Engineer: This site on an arsenate reductase from Flavobacteriaceae mixes greasy side chains with glutamates and a loop of exposed backbone. How does a helical minibinder cover the grease while satisfying the polar groups around it?

The target is: MIVIYHNPDSKNSNSCLEILETSKHDTQKIKYQDKPLDAIKLQKIINILKISPLEIIRTNEPLWKEKFEHLIKSGVEFTDQEYIEIMIEHQELIERPIVINGQKAVIGKQSKKIFEISS

The starting binder, 90 residues long, is: MSRMARLVLRYDRLLRMIEEADYGDLQAELMFRSAQRAKAKLERMIANGPSPEDAGGAVELAERVFARLESHMEELERYFAELRRRRARQ

A model of the two together, with the target as the first chain:
């Protein structure tokens, strides 16, 4: 079973949903407005993806630029856990889609490679 | 008193002010934690000092780290000055 965490306002997310629907894989679709990610699930996703939490953040979001970007440029350092706390507080900062098949996952633009994880 | 020691005192005063104010929001809490880590880093620099045999290299690294910690304190001061102004308007 493939699980997709999607954002209906994201082109990448909608494209991924179309690919999954045409592929006939058994798919569970989770919209972030209905079921926001919690810290436990986000940490699991990060562990599967093997990336830092900062790499999951949509840094082009107005909220990120408004509240956090200048802090980082001035030398404020956040830990990995603190980036997770920021994303849980501000769900729109979490890059989507996130597609999971067992212990394999893809995120964002890489979701177009879902066939690499579908087996 | 050294400029590093003066900067530790600035961090100390800020941390006490934030604890007393109890702003209660996530961003203020994250900034508080960042200030605690910055103070601890500065205290370790004071305790360990720069390398005597590589004065140019170790001294230059310490100067860059000090400058970043000073810039960090300036950003913290601006951030909490704005929070104080917002609280005063409410």
């Amino acid at each position: 079973m493939i699980v997709i965490y999607h954002n209906p306002d994201s082109k990448n997310s909608n494209s991924c949903l179309e690919i999954l629907e045409t592929s006939k894989h058994d798919t569970q679709k989770i919209k972030y407005q209905d079921k926001p990610l919690d810290a436990i699930k986000l940490q699991k996703i990060i562990n599967i993806l093997k990336i830092s939490p900062l790499e999951i953040i949509r840094t082009n979001e107005p909220l990120w630029k408004e509240k956090f970007e200048h802090l980082i440029k001035s030398g404020v350092e956040f830990t990995d856990q603190e980036y997770i706390e920021i994303m849980i507080e501000h769900q729109e900062l979490i890059e989507r889609p996130i597609v999971i098949n067992g212990q394999k996952a893809v995120i964002g633009k890489q979701s177009k490679k879902i066939f690499e994880i579908s087996s | 008193m050294s400029r590093m020691a003066r900067l530790v005192l600035r961090y100390d005063r800020l941390l006490r002010m934030i604890e007393e104010a109890d702003y209660g929001d996530l961003q203020a809490e994250l900034m508080f934690r960042s200030a605690q880590r910055a103070k601890a880093k500065l205290e370790r620099m004071i305790a360990n000092g720069p390398s005597p045999e590589d004065a140019g290299g170790a001294v230059e690294l310490a100067e860059r780290v000090f400058a970043r910690l000073e810039s960090h304190m300036e950003e913290l001061e601006r951030y909490f000055a704005e929070l104080r102004r917002r609280r005063a308007r409410q």

Analyst: All structures and binding effects here are computed, not measured. On helix 2, binder L26, L30 and M31 supply nonpolar contact, Q27 hydrogen-bonds to the backbone of target K67, and R33 and R37 pair with target glutamates. On helix 3, binder S71, H72 and E75 meet the stretch from target H70 to V76. Each variant is compared with the working design, the best so far.

Engineer: Does L30V reduce the binder's affinity?

Analyst: Yes, predicted affinity falls sharply. Binder L30, on helix 2, rests against target F78, E82 and I86, but with valine no reliable docking emerges. Valine is shorter, branches close to the backbone and suits helices less well, so it probably cannot fill that spot. Leucine stays.

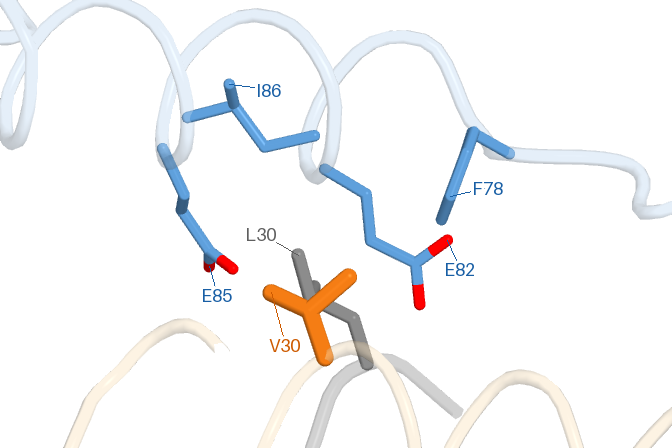
L30V near target F78, E82, E85 and I86, with the old side chain gray, the new one orange and target residues blue. The close-ups each come from a single predicted structure, whose polar contacts are dashed; a bond that most other predictions lack is treated as absent in the text.

Engineer: After L26F, does the binder attach better than before?

Analyst: Yes, it is predicted to attach better. Leucine, on helix 2, lies against target E85 and E89; phenylalanine keeps both and also reaches I86. The larger ring plausibly extends the nonpolar cover that binder L30 gives that isoleucine. L26F joins the working design.

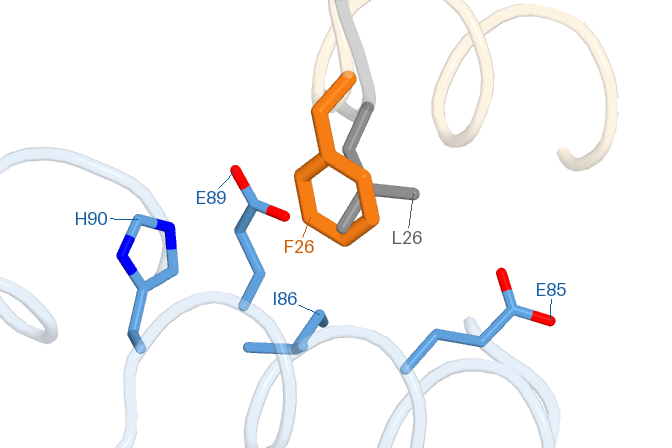
L26F with target E85, I86, E89 and H90.

Engineer: Compared with the working design, does the L14I version have improved binding?

Analyst: Yes, modelled binding improves, and L14I is kept. Neither side chain at this helix 1 position makes lasting contact with the target, so the contacts don't explain the gain. A shift in the binder's own packing is one possibility.

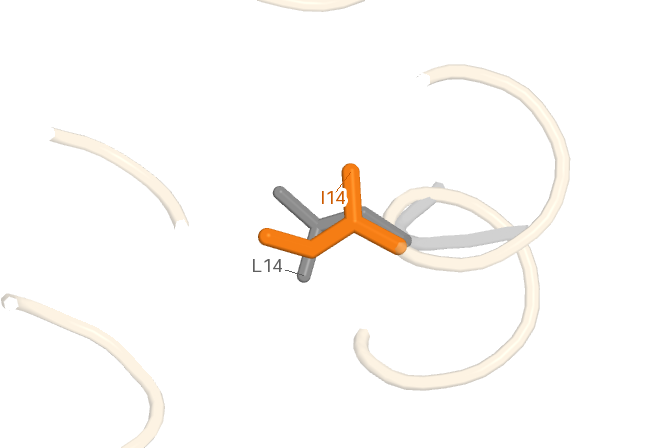
L14I, with no target residue close enough to draw.

Engineer: Does L30H/S71D/E75Q favour binding or disfavour it?

Analyst: It strongly disfavours predicted binding, and is dropped. Beforehand, binder L30 covers target F78, E82 and I86, S71 hydrogen-bonds to the backbone of target S74, and E75 bonds to target H70. Afterwards, the binder has no dependable placement. A polar ring on a greasy patch and a carboxylate beside backbone are both suspect, but this variant cannot separate the edits.

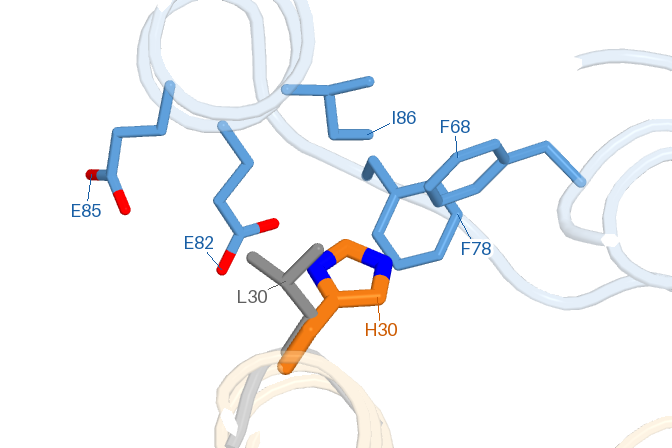
L30H, with the variant laid onto the earlier design's pose, near target F68, F78, E82, E85 and I86.

Engineer: What does L69H do to the strength of the complex?

Analyst: Nothing notable in the prediction, so leucine remains. Position 69, on helix 3, has no regular contact with the target either way. Two hydrogen bonds vanish elsewhere, one between the backbones of binder H72 and target S74, the other from binder E75 to target H70. Apparently neither is indispensable here.

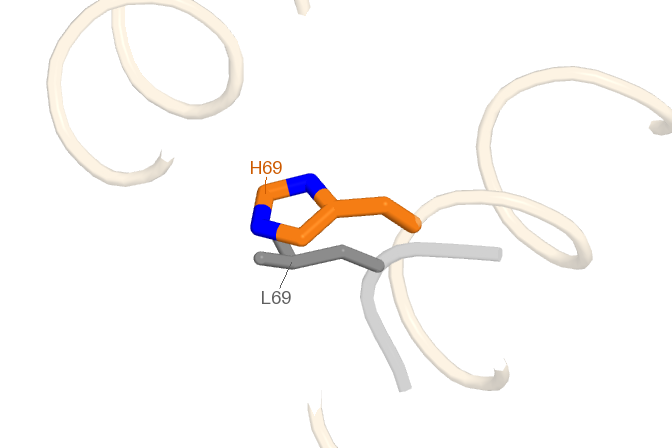
L69H, with no target residue within drawing distance.

Engineer: Is the Q27K/R33Y/S71T variant affinity-enhancing, affinity-reducing or neutral?

Analyst: Strongly affinity-reducing, as modelled. In the working design, binder Q27 bonds to the backbone of target K67 and leans on F68, binder R33 forms salt bridges with target E82 and E85, and binder S71 bonds to the backbone of target S74. The variant finds no convincing fit. Tyrosine lacks arginine's charge, lysine brings a positive charge near target K67, and threonine adds bulk. Any of these could matter, and none is kept.

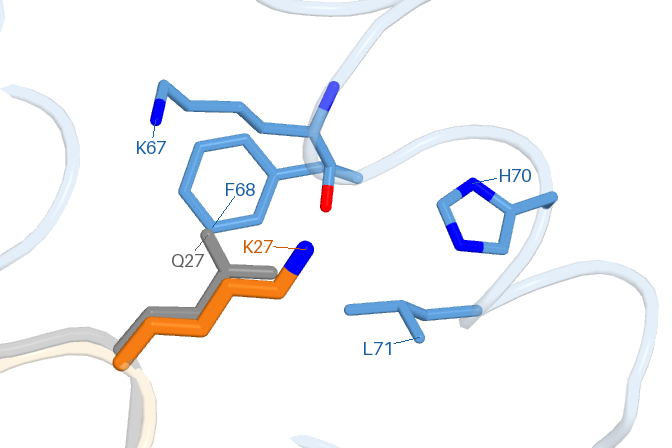
Q27K, with the variant laid onto the earlier design's pose, near target K67, F68, H70 and L71.

Engineer: Does G24S lower affinity?

Analyst: No, computed affinity seems steady. Glycine and serine alike make no persistent target contact from this binder loop, which appears to tolerate a small side chain. With nothing gained, glycine stays.

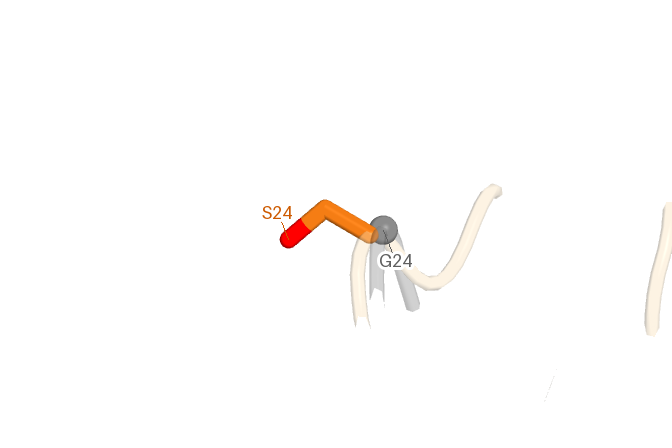
G24S, with no target residue near enough to show.

Engineer: With S34H, does the binder hold the target better?

Analyst: No, it is expected to hold far less well. Binder S34, on helix 2, only grazes target V76 and E77. Histidine presses against V76, while the backbone bond between binder H72 and target S74 disappears. L69H loses that bond without evident cost, so the likelier trouble is a ring crowding the target loop. The added contact brings no benefit, and serine is retained.

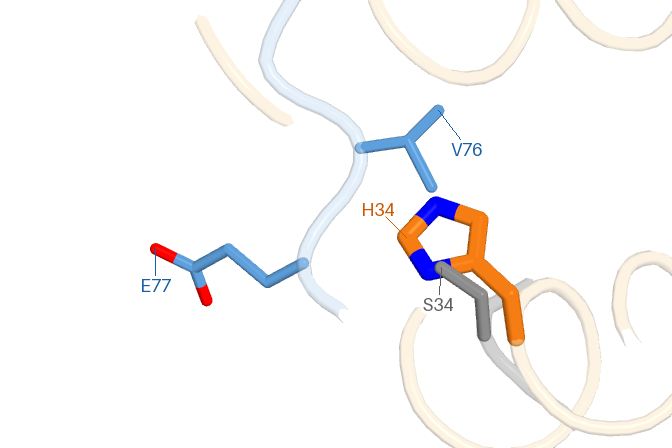
S34H beside target V76 and E77.

Engineer: Set against the working design, does E75D improve binding?

Analyst: No, predicted binding declines. From helix 3, binder E75 hydrogen-bonds to target H70 and lies along L71, S74 and V76. Aspartate makes only a hydrogen bond to S74. The charge is the same, so the missing methylene probably costs the reach and packing this position needs. Glutamate stays.

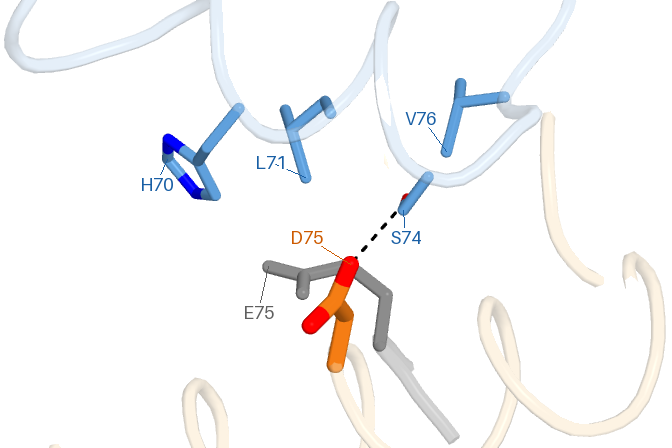
E75D with target H70, L71, S74 and V76.

Engineer: Is R33K favourable or unfavourable for binding?

Analyst: Unfavourable, by the prediction. Binder R33 bridges target E82 and E85 from helix 2, whereas lysine merely brushes E82, and binder Q27 also loses its contact with target F68. Arginine's broad guanidinium can serve two carboxylates at once, which lysine's shorter reach and single amino group seem unable to match here. Arginine is kept.

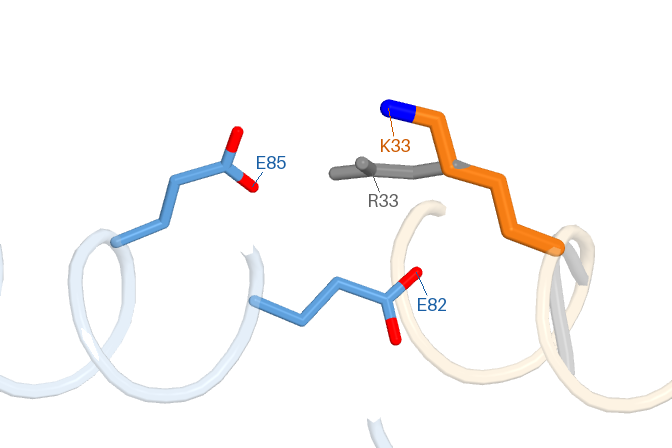
R33K facing target E82 and E85.

Engineer: How does D22E affect the strength of the complex?

Analyst: It strengthens the modelled complex and enters the working design. This binder loop position has no stable target contact as either aspartate or glutamate, so the contacts offer no reason for the gain.

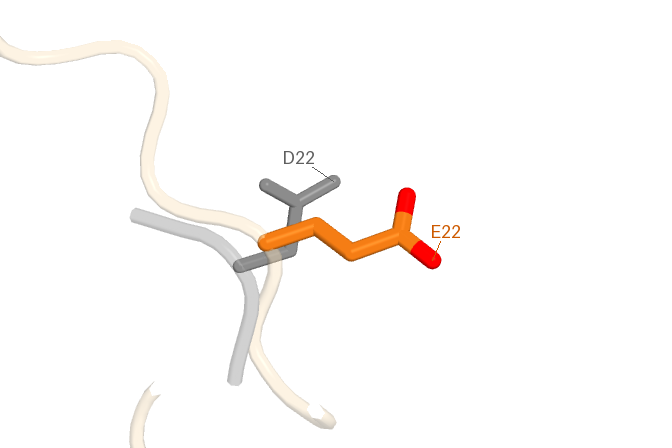
D22E, with no target residue close enough to draw.

Engineer: How would you classify Y11F/E60A/A81R: enhancing, reducing or neutral?

Analyst: Affinity-enhancing in the prediction, and all three edits carry forward. Position 11 on helix 1 and positions 60 and 81 on helix 3 have no consistent target contact before or after. However, binder H72 gains a hydrogen bond to the backbone of target G75, which suggests that helix 3 settles differently against the loop. No single edit can take the credit.

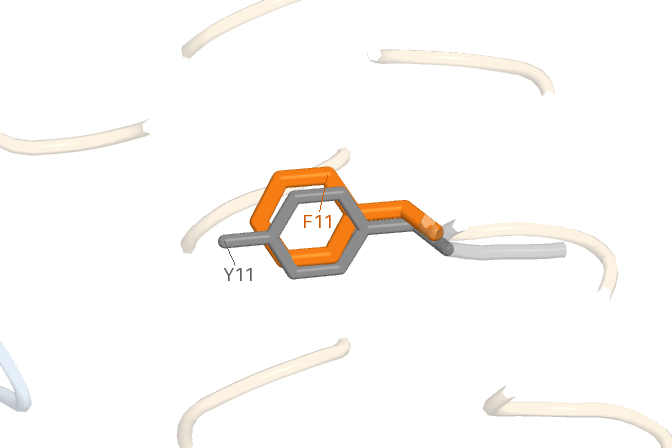
Y11F, with no target residue within drawing distance.

Engineer: On this updated working design, does L69H reduce affinity?

Analyst: Yes, this time computed affinity decreases, and leucine stays. Position 69 still makes no lasting target contact, but the salt bridge from binder K41 to target E77 is lost, as is the packing of binder E75 on target V76. The effect looks indirect and dependent on the surrounding sequence, since the same edit is neutral in the earlier design.

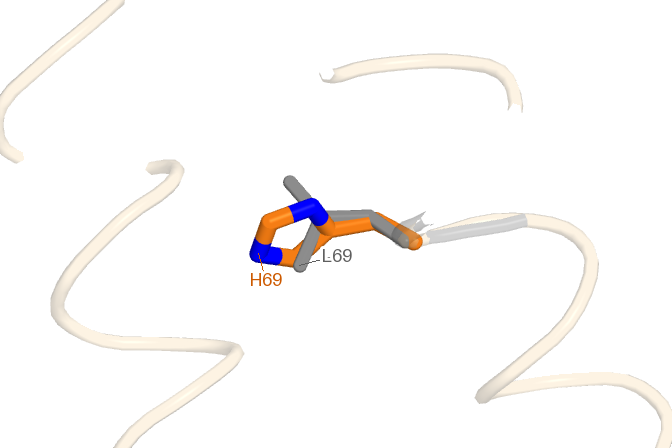
L69H in the updated design, with no target residue near enough to show.

Engineer: After S71D alone, does the binder attach better?

Analyst: No, it is predicted to attach much less well, so serine remains. Binder S71 hydrogen-bonds to the backbone of target S74, while aspartate has no sustained contact at all. A hydroxyl can donate to a backbone carbonyl, and a charged carboxylate cannot, which may be the cause. This edit could also account for the L30H/S71D/E75Q result, though that does not clear the other two.

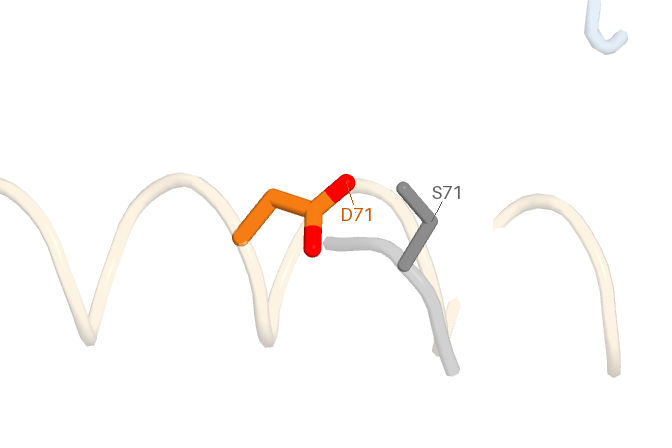
S71D, with the old binder laid onto the new pose and no target residue close enough to draw.

Engineer: Relative to the working design, does L15M/E19A/R89A improve binding?

Analyst: No, modelled binding declines steeply, and the edits are discarded. Positions 15 and 19 on helix 1 and 89 on helix 3 make no regular target contact in either form. Yet binder S71 and H72 lose their bonds to the backbone of target S74, and H72 no longer rests on target G75. Helix 3 may shift, but which edit is responsible is unresolved.

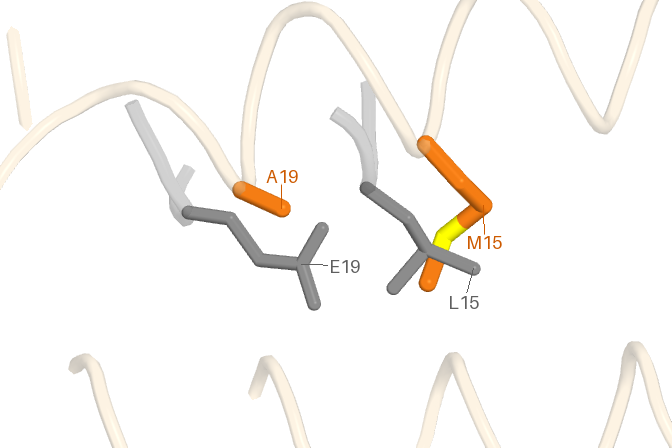
L15M and E19A, with no target residue within drawing distance.

Engineer: Does M1P favour binding or work against it?

Analyst: It works heavily against predicted binding, so methionine stays. Neither residue engages the target from the binder's N-terminus. Even so, binder M31 and E75 both come off target V76, and binder H72 loses its bond to the backbone of target G75. The hold on the loop loosens, but the contacts don't reveal why so remote an edit does that.

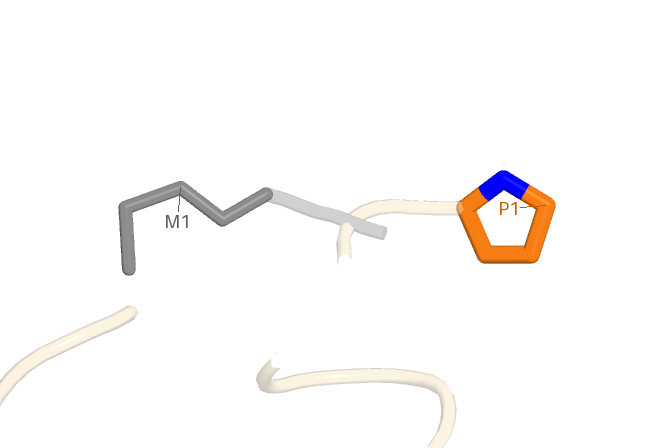
M1P, with the old binder laid onto the new pose and no target residue near enough to show.

Engineer: Which design comes out best overall?

Analyst: The one carrying Y11F/L14I/D22E/L26F/E60A/A81R. Its predicted binding is far better than the starting binder's, and its interface is modelled with confidence.

Its sequence is: MSRMARLVLRFDRILRMIEEAEYGDFQAELMFRSAQRAKAKLERMIANGPSPEDAGGAVALAERVFARLESHMEELERYFRELRRRRARQ

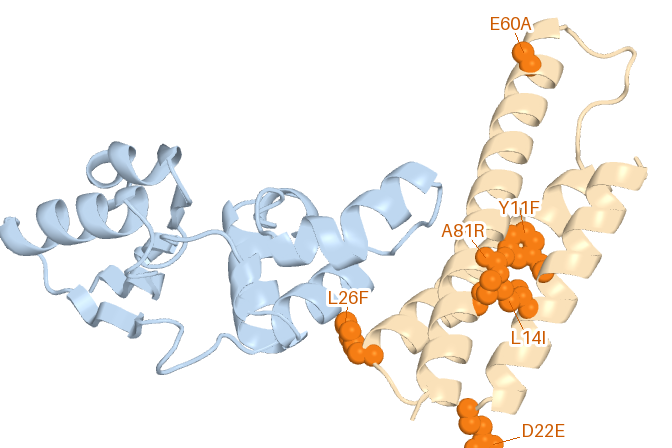
The whole final complex, with the target pale blue, the binder pale orange and side chains that differ from the start as orange spheres.

Engineer: So what does this target want from a binder?

Analyst: The predictions favour a nonpolar centre with well-fitted polar partners around it. On helix 2, that means leucine at 30 against target F78 and I86, and an aromatic ring at 26 reaching I86. Binder M31 covers target L71 and V76, though no variant tests it, and Q27 holds the backbone of target K67.

For the acidic rim, they favour arginine at 33, spanning target E82 and E85. In the final model, binder R37 also pairs with target E82, and binder K41 and R68 with target E77, all without a direct test.

Along the target loop, they favour small hydroxyls. Binder S71 bonds to the backbone of target S74, and in the final model binder S34 bonds to that of target E77. Binder H72 lies over target G75 and V76, and position 75 of the binder suits a full-length glutamate, which joins binder R78 in bonding to target H70.

The predictions argue against shortening the side chains at binder positions 30, 33 and 75, adding bulk at 34, or placing a carboxylate at 71. Edits away from the interface move predicted binding in both directions, often alongside changed contacts with the target loop, so they deserve the same scrutiny.